Side-chain swaps in a minibinder against a heavy-metal-associated domain-containing protein

The target is a heavy-metal-associated domain-containing protein from a Saprospiraceae bacterium.

Target sequence: MDFVVENIKCHGCVNSIKTGLFKIEGVEQVSIDLDSQTIHVDGNADPELIKKSLSGMGYPLLGDNNIIHKAKSYVSCAIGRLDTEAV

Starting binder: PELDEENPSYDSVRDWVRANAARILGEIDRRKRAAGGKSPALDRLARDIRRDFAQAIREIREDERAAASQ

Backbone model:
Amino acid sequence: MDFVVENIKCHGCVNSIKTGLFKIEGVEQVSIDLDSQTIHVDGNADPELIKKSLSGMGYPLLGDNNIIHKAKSYVSCAIGRLDTEAV
Amino acid sequence: PELDEENPSYDSVRDWVRANAARILGEIDRRKRAAGGKSPALDRLARDIRRDFAQAIREIREDERAAASQ
């Protein structure tokens, strides 16, 4: 399954997305292409739960962006960086 | 502050961003103290996070201005 999203900026965003999506039942693999902002998810997880999780972190599907999603993405990216740097 | 996603104001979005920025920067300061007060890596992270949150505030302001121009 591929999800084209907005607001991915850096590897901190990548870490946050992976962490959030692996919480969903049925998600087995997650890979992100920063250049195309495409998230590839392997497994049999419910795609509606994946979309909801992505929006909640500030990475809405292409065309669904707003200022709230943008604001959330900055927070998600910073948390992802903090988790990486502190380890 | 909590974010009201049903009917957000621009002030509420800015407040939410600022509260989260303060929380994250506070955690970085806590980790620096635990590491003995010297951490070039944590100093760089704090600088980058401050820059990124300043950009977030600018984007909120730009969105507000665009909305006011319509």

All structures and binding effects here are predictions from modelled interfaces, not measurements.

1. R31H is predicted to leave the binder on par with the starting design. Arg31 in the binder's first helix rests against the target's Leu82 and hydrogen-bonds to its backbone. The shorter histidine gives up both contacts and meets the target's Ala86, apparently an even trade. Only swaps that bring an improvement are carried forward.

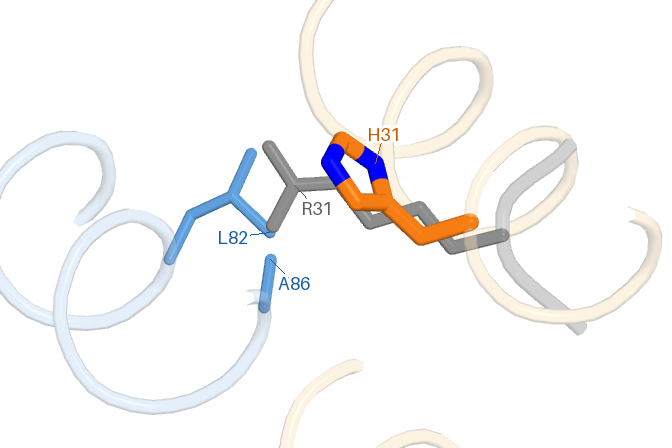
R31H near the target's Leu82 and Ala86, with the old side chain gray, the new one orange and target residues blue. These views use one predicted model apiece and draw its polar contacts as dashes; the text goes by what most predictions agree on, which may be fewer bonds.

2. With E5R, D48E and E59A in place, the binder is expected to underperform the starting design. Reversing the charge at loop position 5 removes a salt bridge to the target's Lys72, and Ala59 cannot keep glutamate's hydrogen bond to the target's Tyr74. Either loss could matter, whereas Glu48 preserves the salt bridge to the target's Arg81.

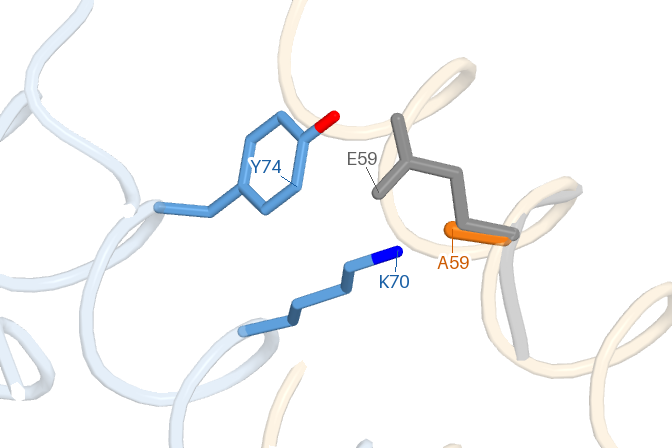
E59A with the target's Lys70 and Tyr74.

3. For the L3K and L45Y variant, predicted affinity declines. Lys3 loses leucine's faint contact with the target. In the second helix, Tyr45 keeps leucine's partners, the target's Arg81, Leu82 and Glu85, and adds hydrogen bonds to the target backbone. These contacts do not readily explain the decline.

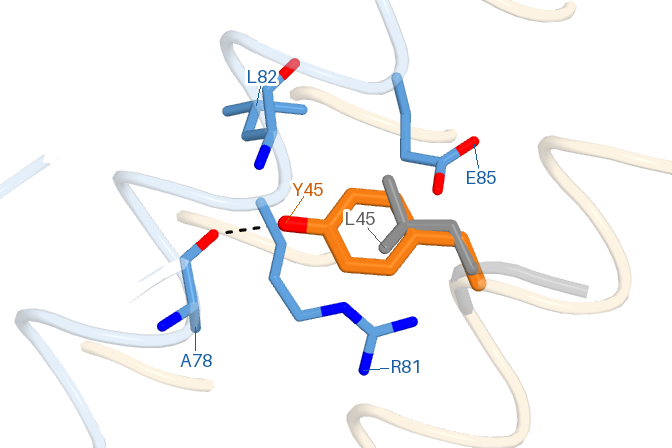
L45Y among the target's Ala78, Arg81, Leu82 and Glu85.

4. In terms of predicted binding, I24V and Q55M make the binder inferior to the best design so far. Valine is a carbon shorter than isoleucine and only grazes the target's Ile79, which may loosen the hydrophobic fit. Met55 still lies against the target's Tyr74, though the binder's Phe53 leaves that ring.

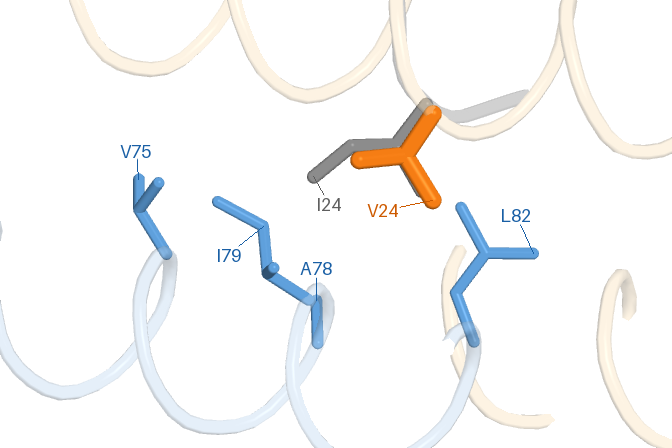
I24V near the target's Ile79 and Leu82.

5. With P8A in place, the modelled binder outperforms the best design so far, and the swap is kept. Loop residue Pro8 sits against the target's Ile68, which alanine hardly reaches, so direct contact does not explain the gain. Removing proline's backbone constraint may let the loop settle more comfortably.

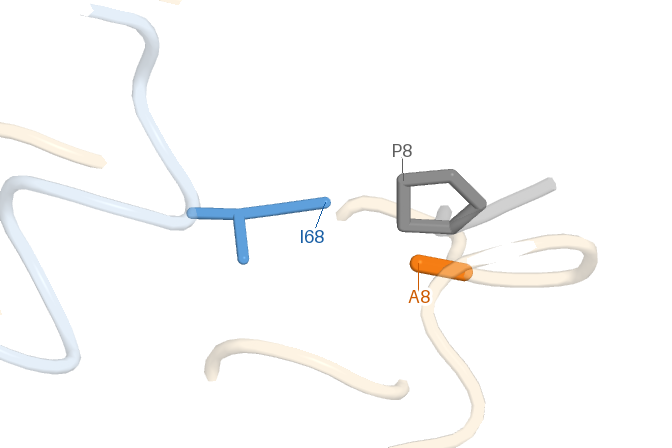
P8A beside the target's Ile68.

6. For the A35W and D52M variant, computed affinity holds steady. Trp35 makes fuller contact with the target's Val87, and Met52 trades aspartate's partner, the target's Tyr74, for Cys77 and Ala78. Lost packing elsewhere, of the binder's Asp48 and Phe53, may offset these additions.

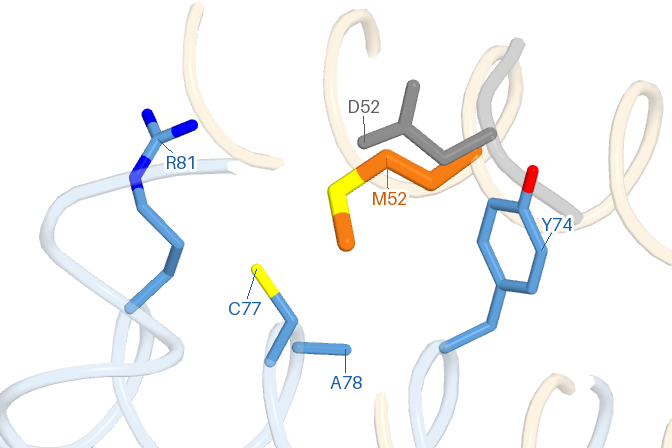
D52M with the target's Tyr74, Cys77, Ala78 and Arg81.

7. V13I, W16Y and I49L are predicted to make the binder superior to the best design so far, and all three are kept. The longer Ile13 reaches the target's Ile68, as the binder's Leu3 and Ala8 now do too. Tyr16 still covers the target's Lys72 and Val75, the binder's Val17 meets Ala71, and Leu49 stays on the target's Ala78. Closer packing around Ile68 is a plausible cause, but no single swap can take the credit.

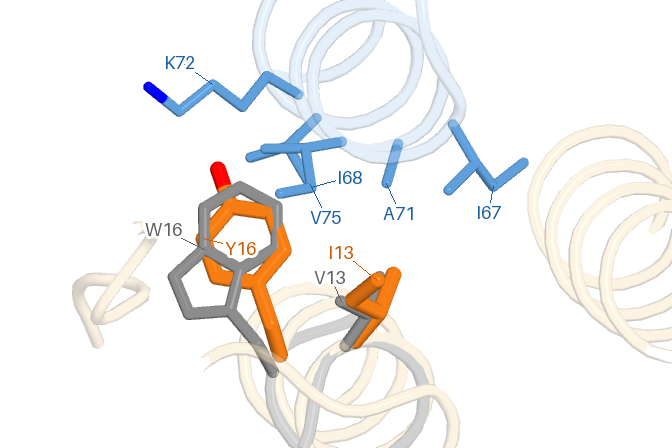
W16Y and V13I near the target's Ile68, Ala71, Lys72 and Val75.

8. With E27T and R31H in place, the binder is computed to outperform the best design so far, and both are kept. Thr27 retains contact with the target's Leu82 without putting a charge beside that nonpolar side chain. His31 lacks arginine's hydrogen bond and touches only lightly, while the binder's Leu42 gains the target's Ala86. R31H alone was neutral in an earlier design, hinting that threonine or the combination matters.

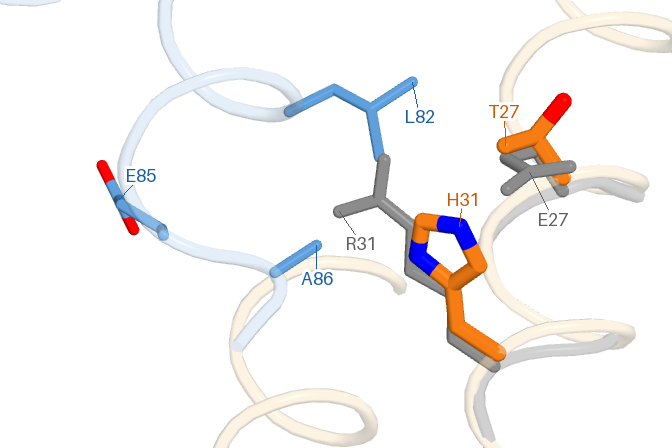
R31H and E27T with the target's Leu82, Glu85 and Ala86.

9. For the L3Y, I24K and D63A variant, predicted affinity falls sharply. The original residues touch the target's Ile68, Ile79 and Ile67, respectively, but the variant cannot be placed reliably on the target. A charged lysine facing Ile79 is a reasonable suspect, though its effect is not isolated.

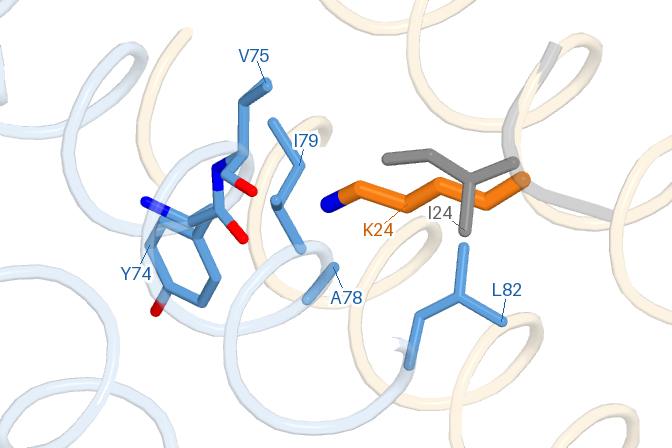
I24K laid onto the earlier design's pose, near the target's Val75, Ala78, Ile79 and Leu82.

10. L3I, I13F and L45W make the modelled binder far inferior to the best design so far. Each new side chain keeps its predecessor's partners, and Phe13 adds the target's Ile67. However, the binder's Glu5, Ala8 and Val17 all lose packing contacts, suggesting that the larger aromatics disturb the surrounding fit.

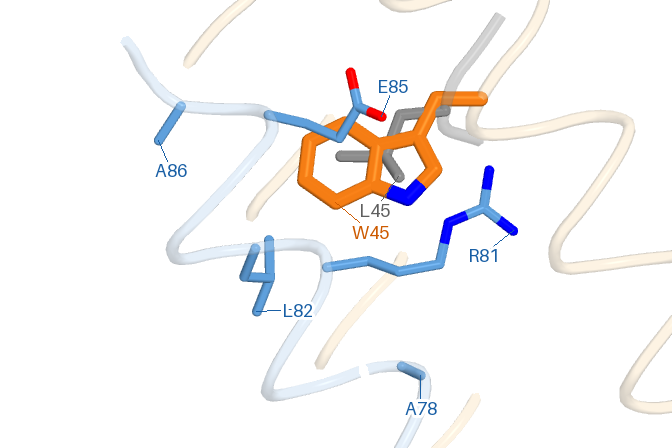
L45W among the target's Arg81, Leu82 and Glu85.

11. With S9T in place, the binder is expected to match the best design so far. Neither serine nor threonine at this loop position makes lasting contact with the target, so the extra methyl group probably has little to act on.

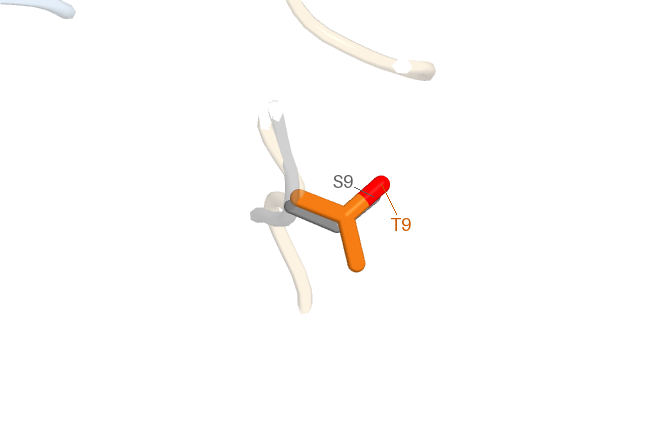
S9T, with no target residue close enough to draw.

12. For the I13W and A56Y variant, computed affinity drops steeply. Ile13 fits against the target's Ile68 and Ala56 against its Tyr74. With large rings at both positions, no dependable binding arrangement emerges. Crowding is a likely explanation, at either site or both.

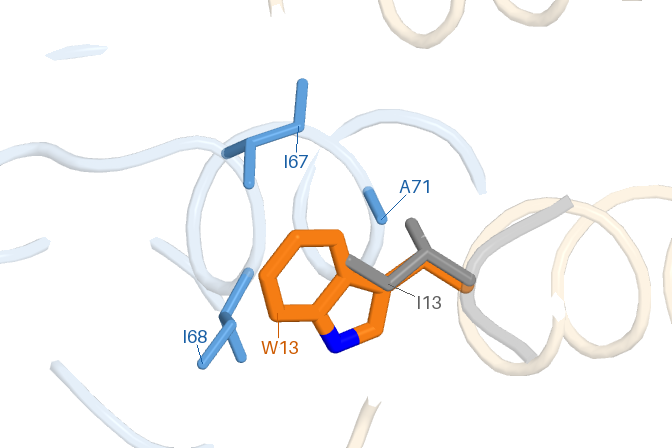
I13W near the target's Ile67, Ile68 and Ala71.

13. In terms of predicted binding, Y16I, R23M and H31V make the binder far inferior to the best design so far. None of the new residues holds a steady contact. Arg23 and His31 had only brushed the target, whereas Tyr16 spans its Ala71, Lys72 and Val75, so losing that broad ring seems the likeliest cost.

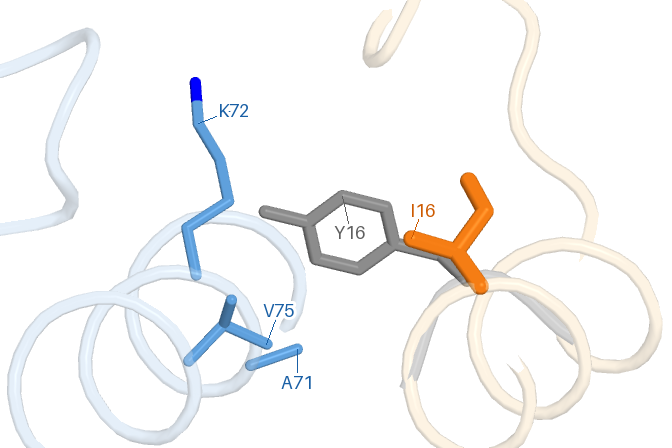
Y16I with the target's Ala71, Lys72 and Val75.

14. With Y16I, I24L and L49W in place, the binder is predicted to underperform the best design so far by a wide margin. Leu24 keeps the target's Ile79, and Trp49 extends from the target's Ala78 to Leu82, which the binder's Ile28 loses. Ile16 again fails to engage, strengthening the case for an aromatic there, although Trp49 may also contribute.

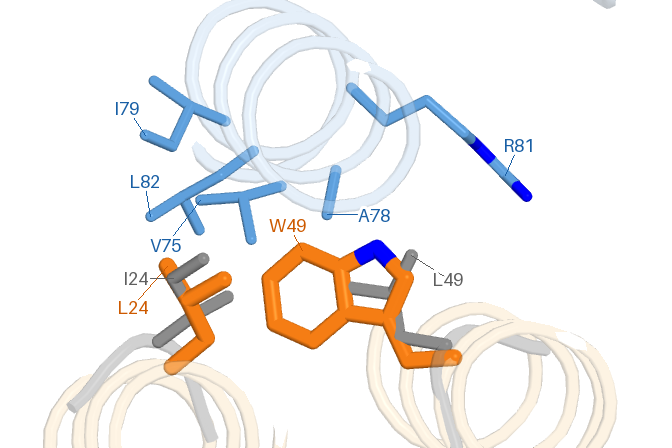
I24L and L49W near the target's Ala78, Ile79 and Leu82.

15. For the L49M and D52S variant, modelled affinity holds steady. Flexible Met49 reaches beyond the target's Ala78 to Arg81 and Leu82, but the binder's Ile24 loses its hold on the target's Ile79, perhaps cancelling the gain. Ser52, like the aspartate, just skims the target's Tyr74.

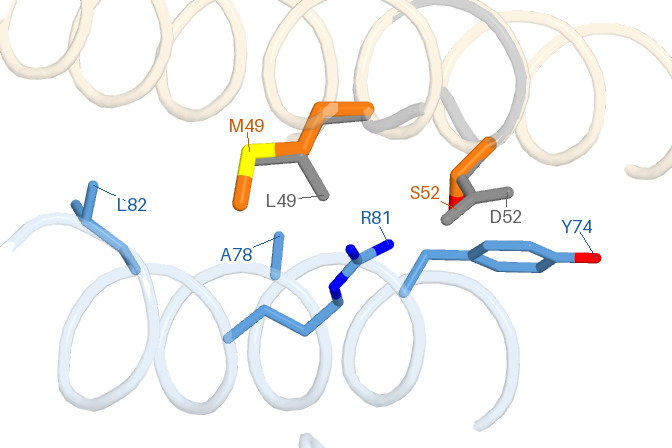
L49M and D52S with the target's Tyr74, Ala78, Arg81 and Leu82.

16. L42W is expected to leave the binder on par with the best design so far. Leucine touches the target's Ala86, and tryptophan adds Leu82 and Glu85. Meanwhile the binder's Ile28 comes off the target's Leu82, so the ring may simply replace existing packing.

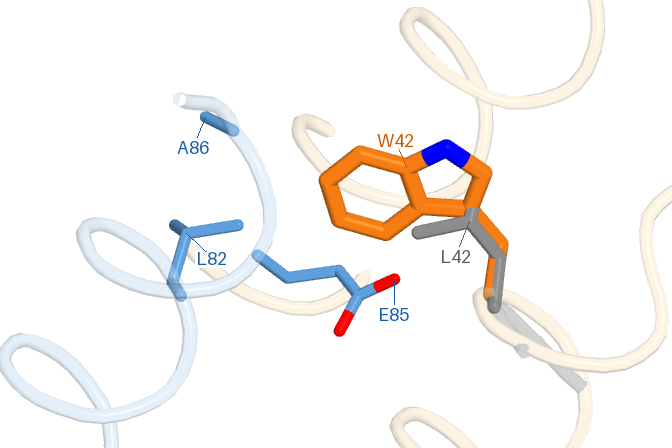
L42W beside the target's Leu82, Glu85 and Ala86.

17. With E5D and L45K in place, the modelled binder falls far short of the best design so far. The shorter Asp5 keeps the salt bridge to the target's Lys72 but leaves Ile68 for Ser55, Asn66 and His69, suggesting a shifted pose. Lys45 forms a salt bridge with the target's Glu85 but gives up leucine's packing on Arg81 and Leu82. The new polar contacts apparently cannot repay the lost nonpolar ones.

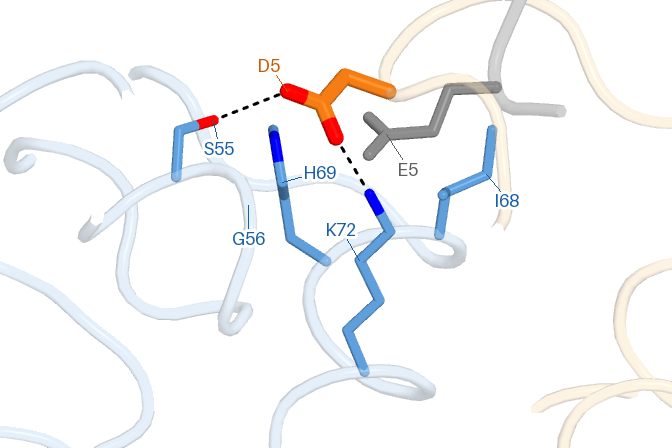
E5D near the target's Ser55, Ile68, His69 and Lys72, with the old binder laid onto the new pose.

18. For the E59D variant, predicted affinity is essentially unchanged. Aspartate keeps the hydrogen bond to the target's Tyr74 and trades packing on that ring for packing and a salt bridge with Lys70. Either acid seems to suit this site.

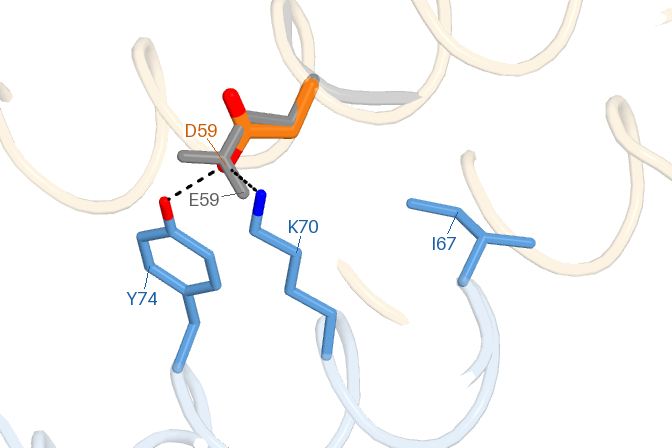
E59D with the target's Ile67, Lys70 and Tyr74.

19. E5S, L49S and D52E are computed to make the binder far inferior to the best design so far. Ser5 offers the target's Lys72 a hydrogen bond in place of a salt bridge, and small, polar Ser49 loses the target's Ala78. Glu52 settles against the target's Tyr74, but the binder's Tyr16, Ile28 and Leu42 each shed a contact, suggesting a looser interface overall.

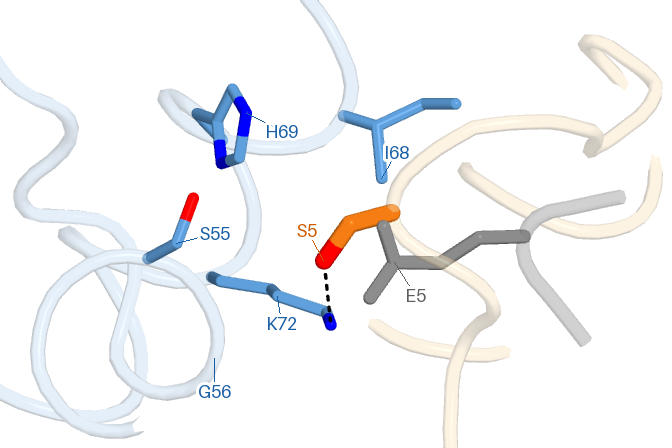
E5S near the target's Ser55, Ile68, His69 and Lys72, with the old binder laid onto the new pose.

The best design overall carries P8A, V13I, W16Y, E27T, R31H and I49L. Its interface is modelled with confidence, and it is predicted to bind far better than the starting design.

Final binder: PELDEENASYDSIRDYVRANAARILGTIDRHKRAAGGKSPALDRLARDLRRDFAQAIREIREDERAAASQ

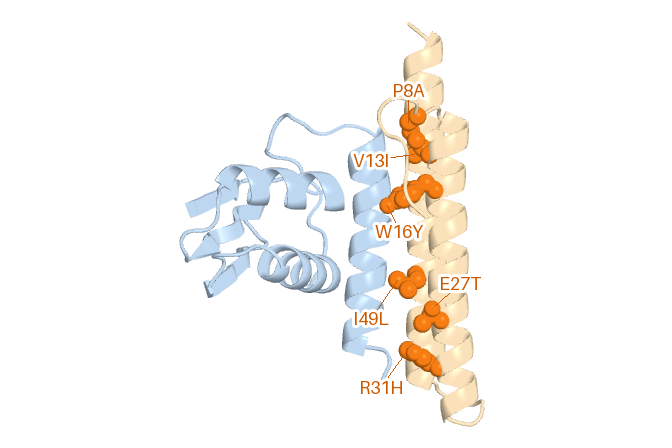
The whole final complex, with the target pale blue, the binder pale orange and side chains that differ from the start as orange spheres.

For this target, the predictions favor a close, largely hydrophobic fit along the helical stretch from Ile67 to Glu85. Around the target's Ile68, they favor the binder's Leu3, Ala8 and Ile13. An aromatic at binder position 16 covers the target's Ala71, Lys72 and Val75. Medium-sized nonpolar side chains suit the rest: Ile24 on the target's Ile79, leucine or methionine at 49 on Ala78, and Ile28 and Leu45 on Leu82, with uncharged Thr27 alongside.

The favored polar contacts come from the binder's acids: Glu5 for the target's Lys72, an acid at 48 for Arg81, and an acid at 59 for Tyr74. The predictions argue against large rings at binder positions 13, 45 and 56, lysine at 24 or 45, serine at 49, and giving up Glu5 or the ring at 16. These cautions rest on combined swaps, so each is tentative. Extra contacts alone bring little predicted benefit when existing packing is lost along the way.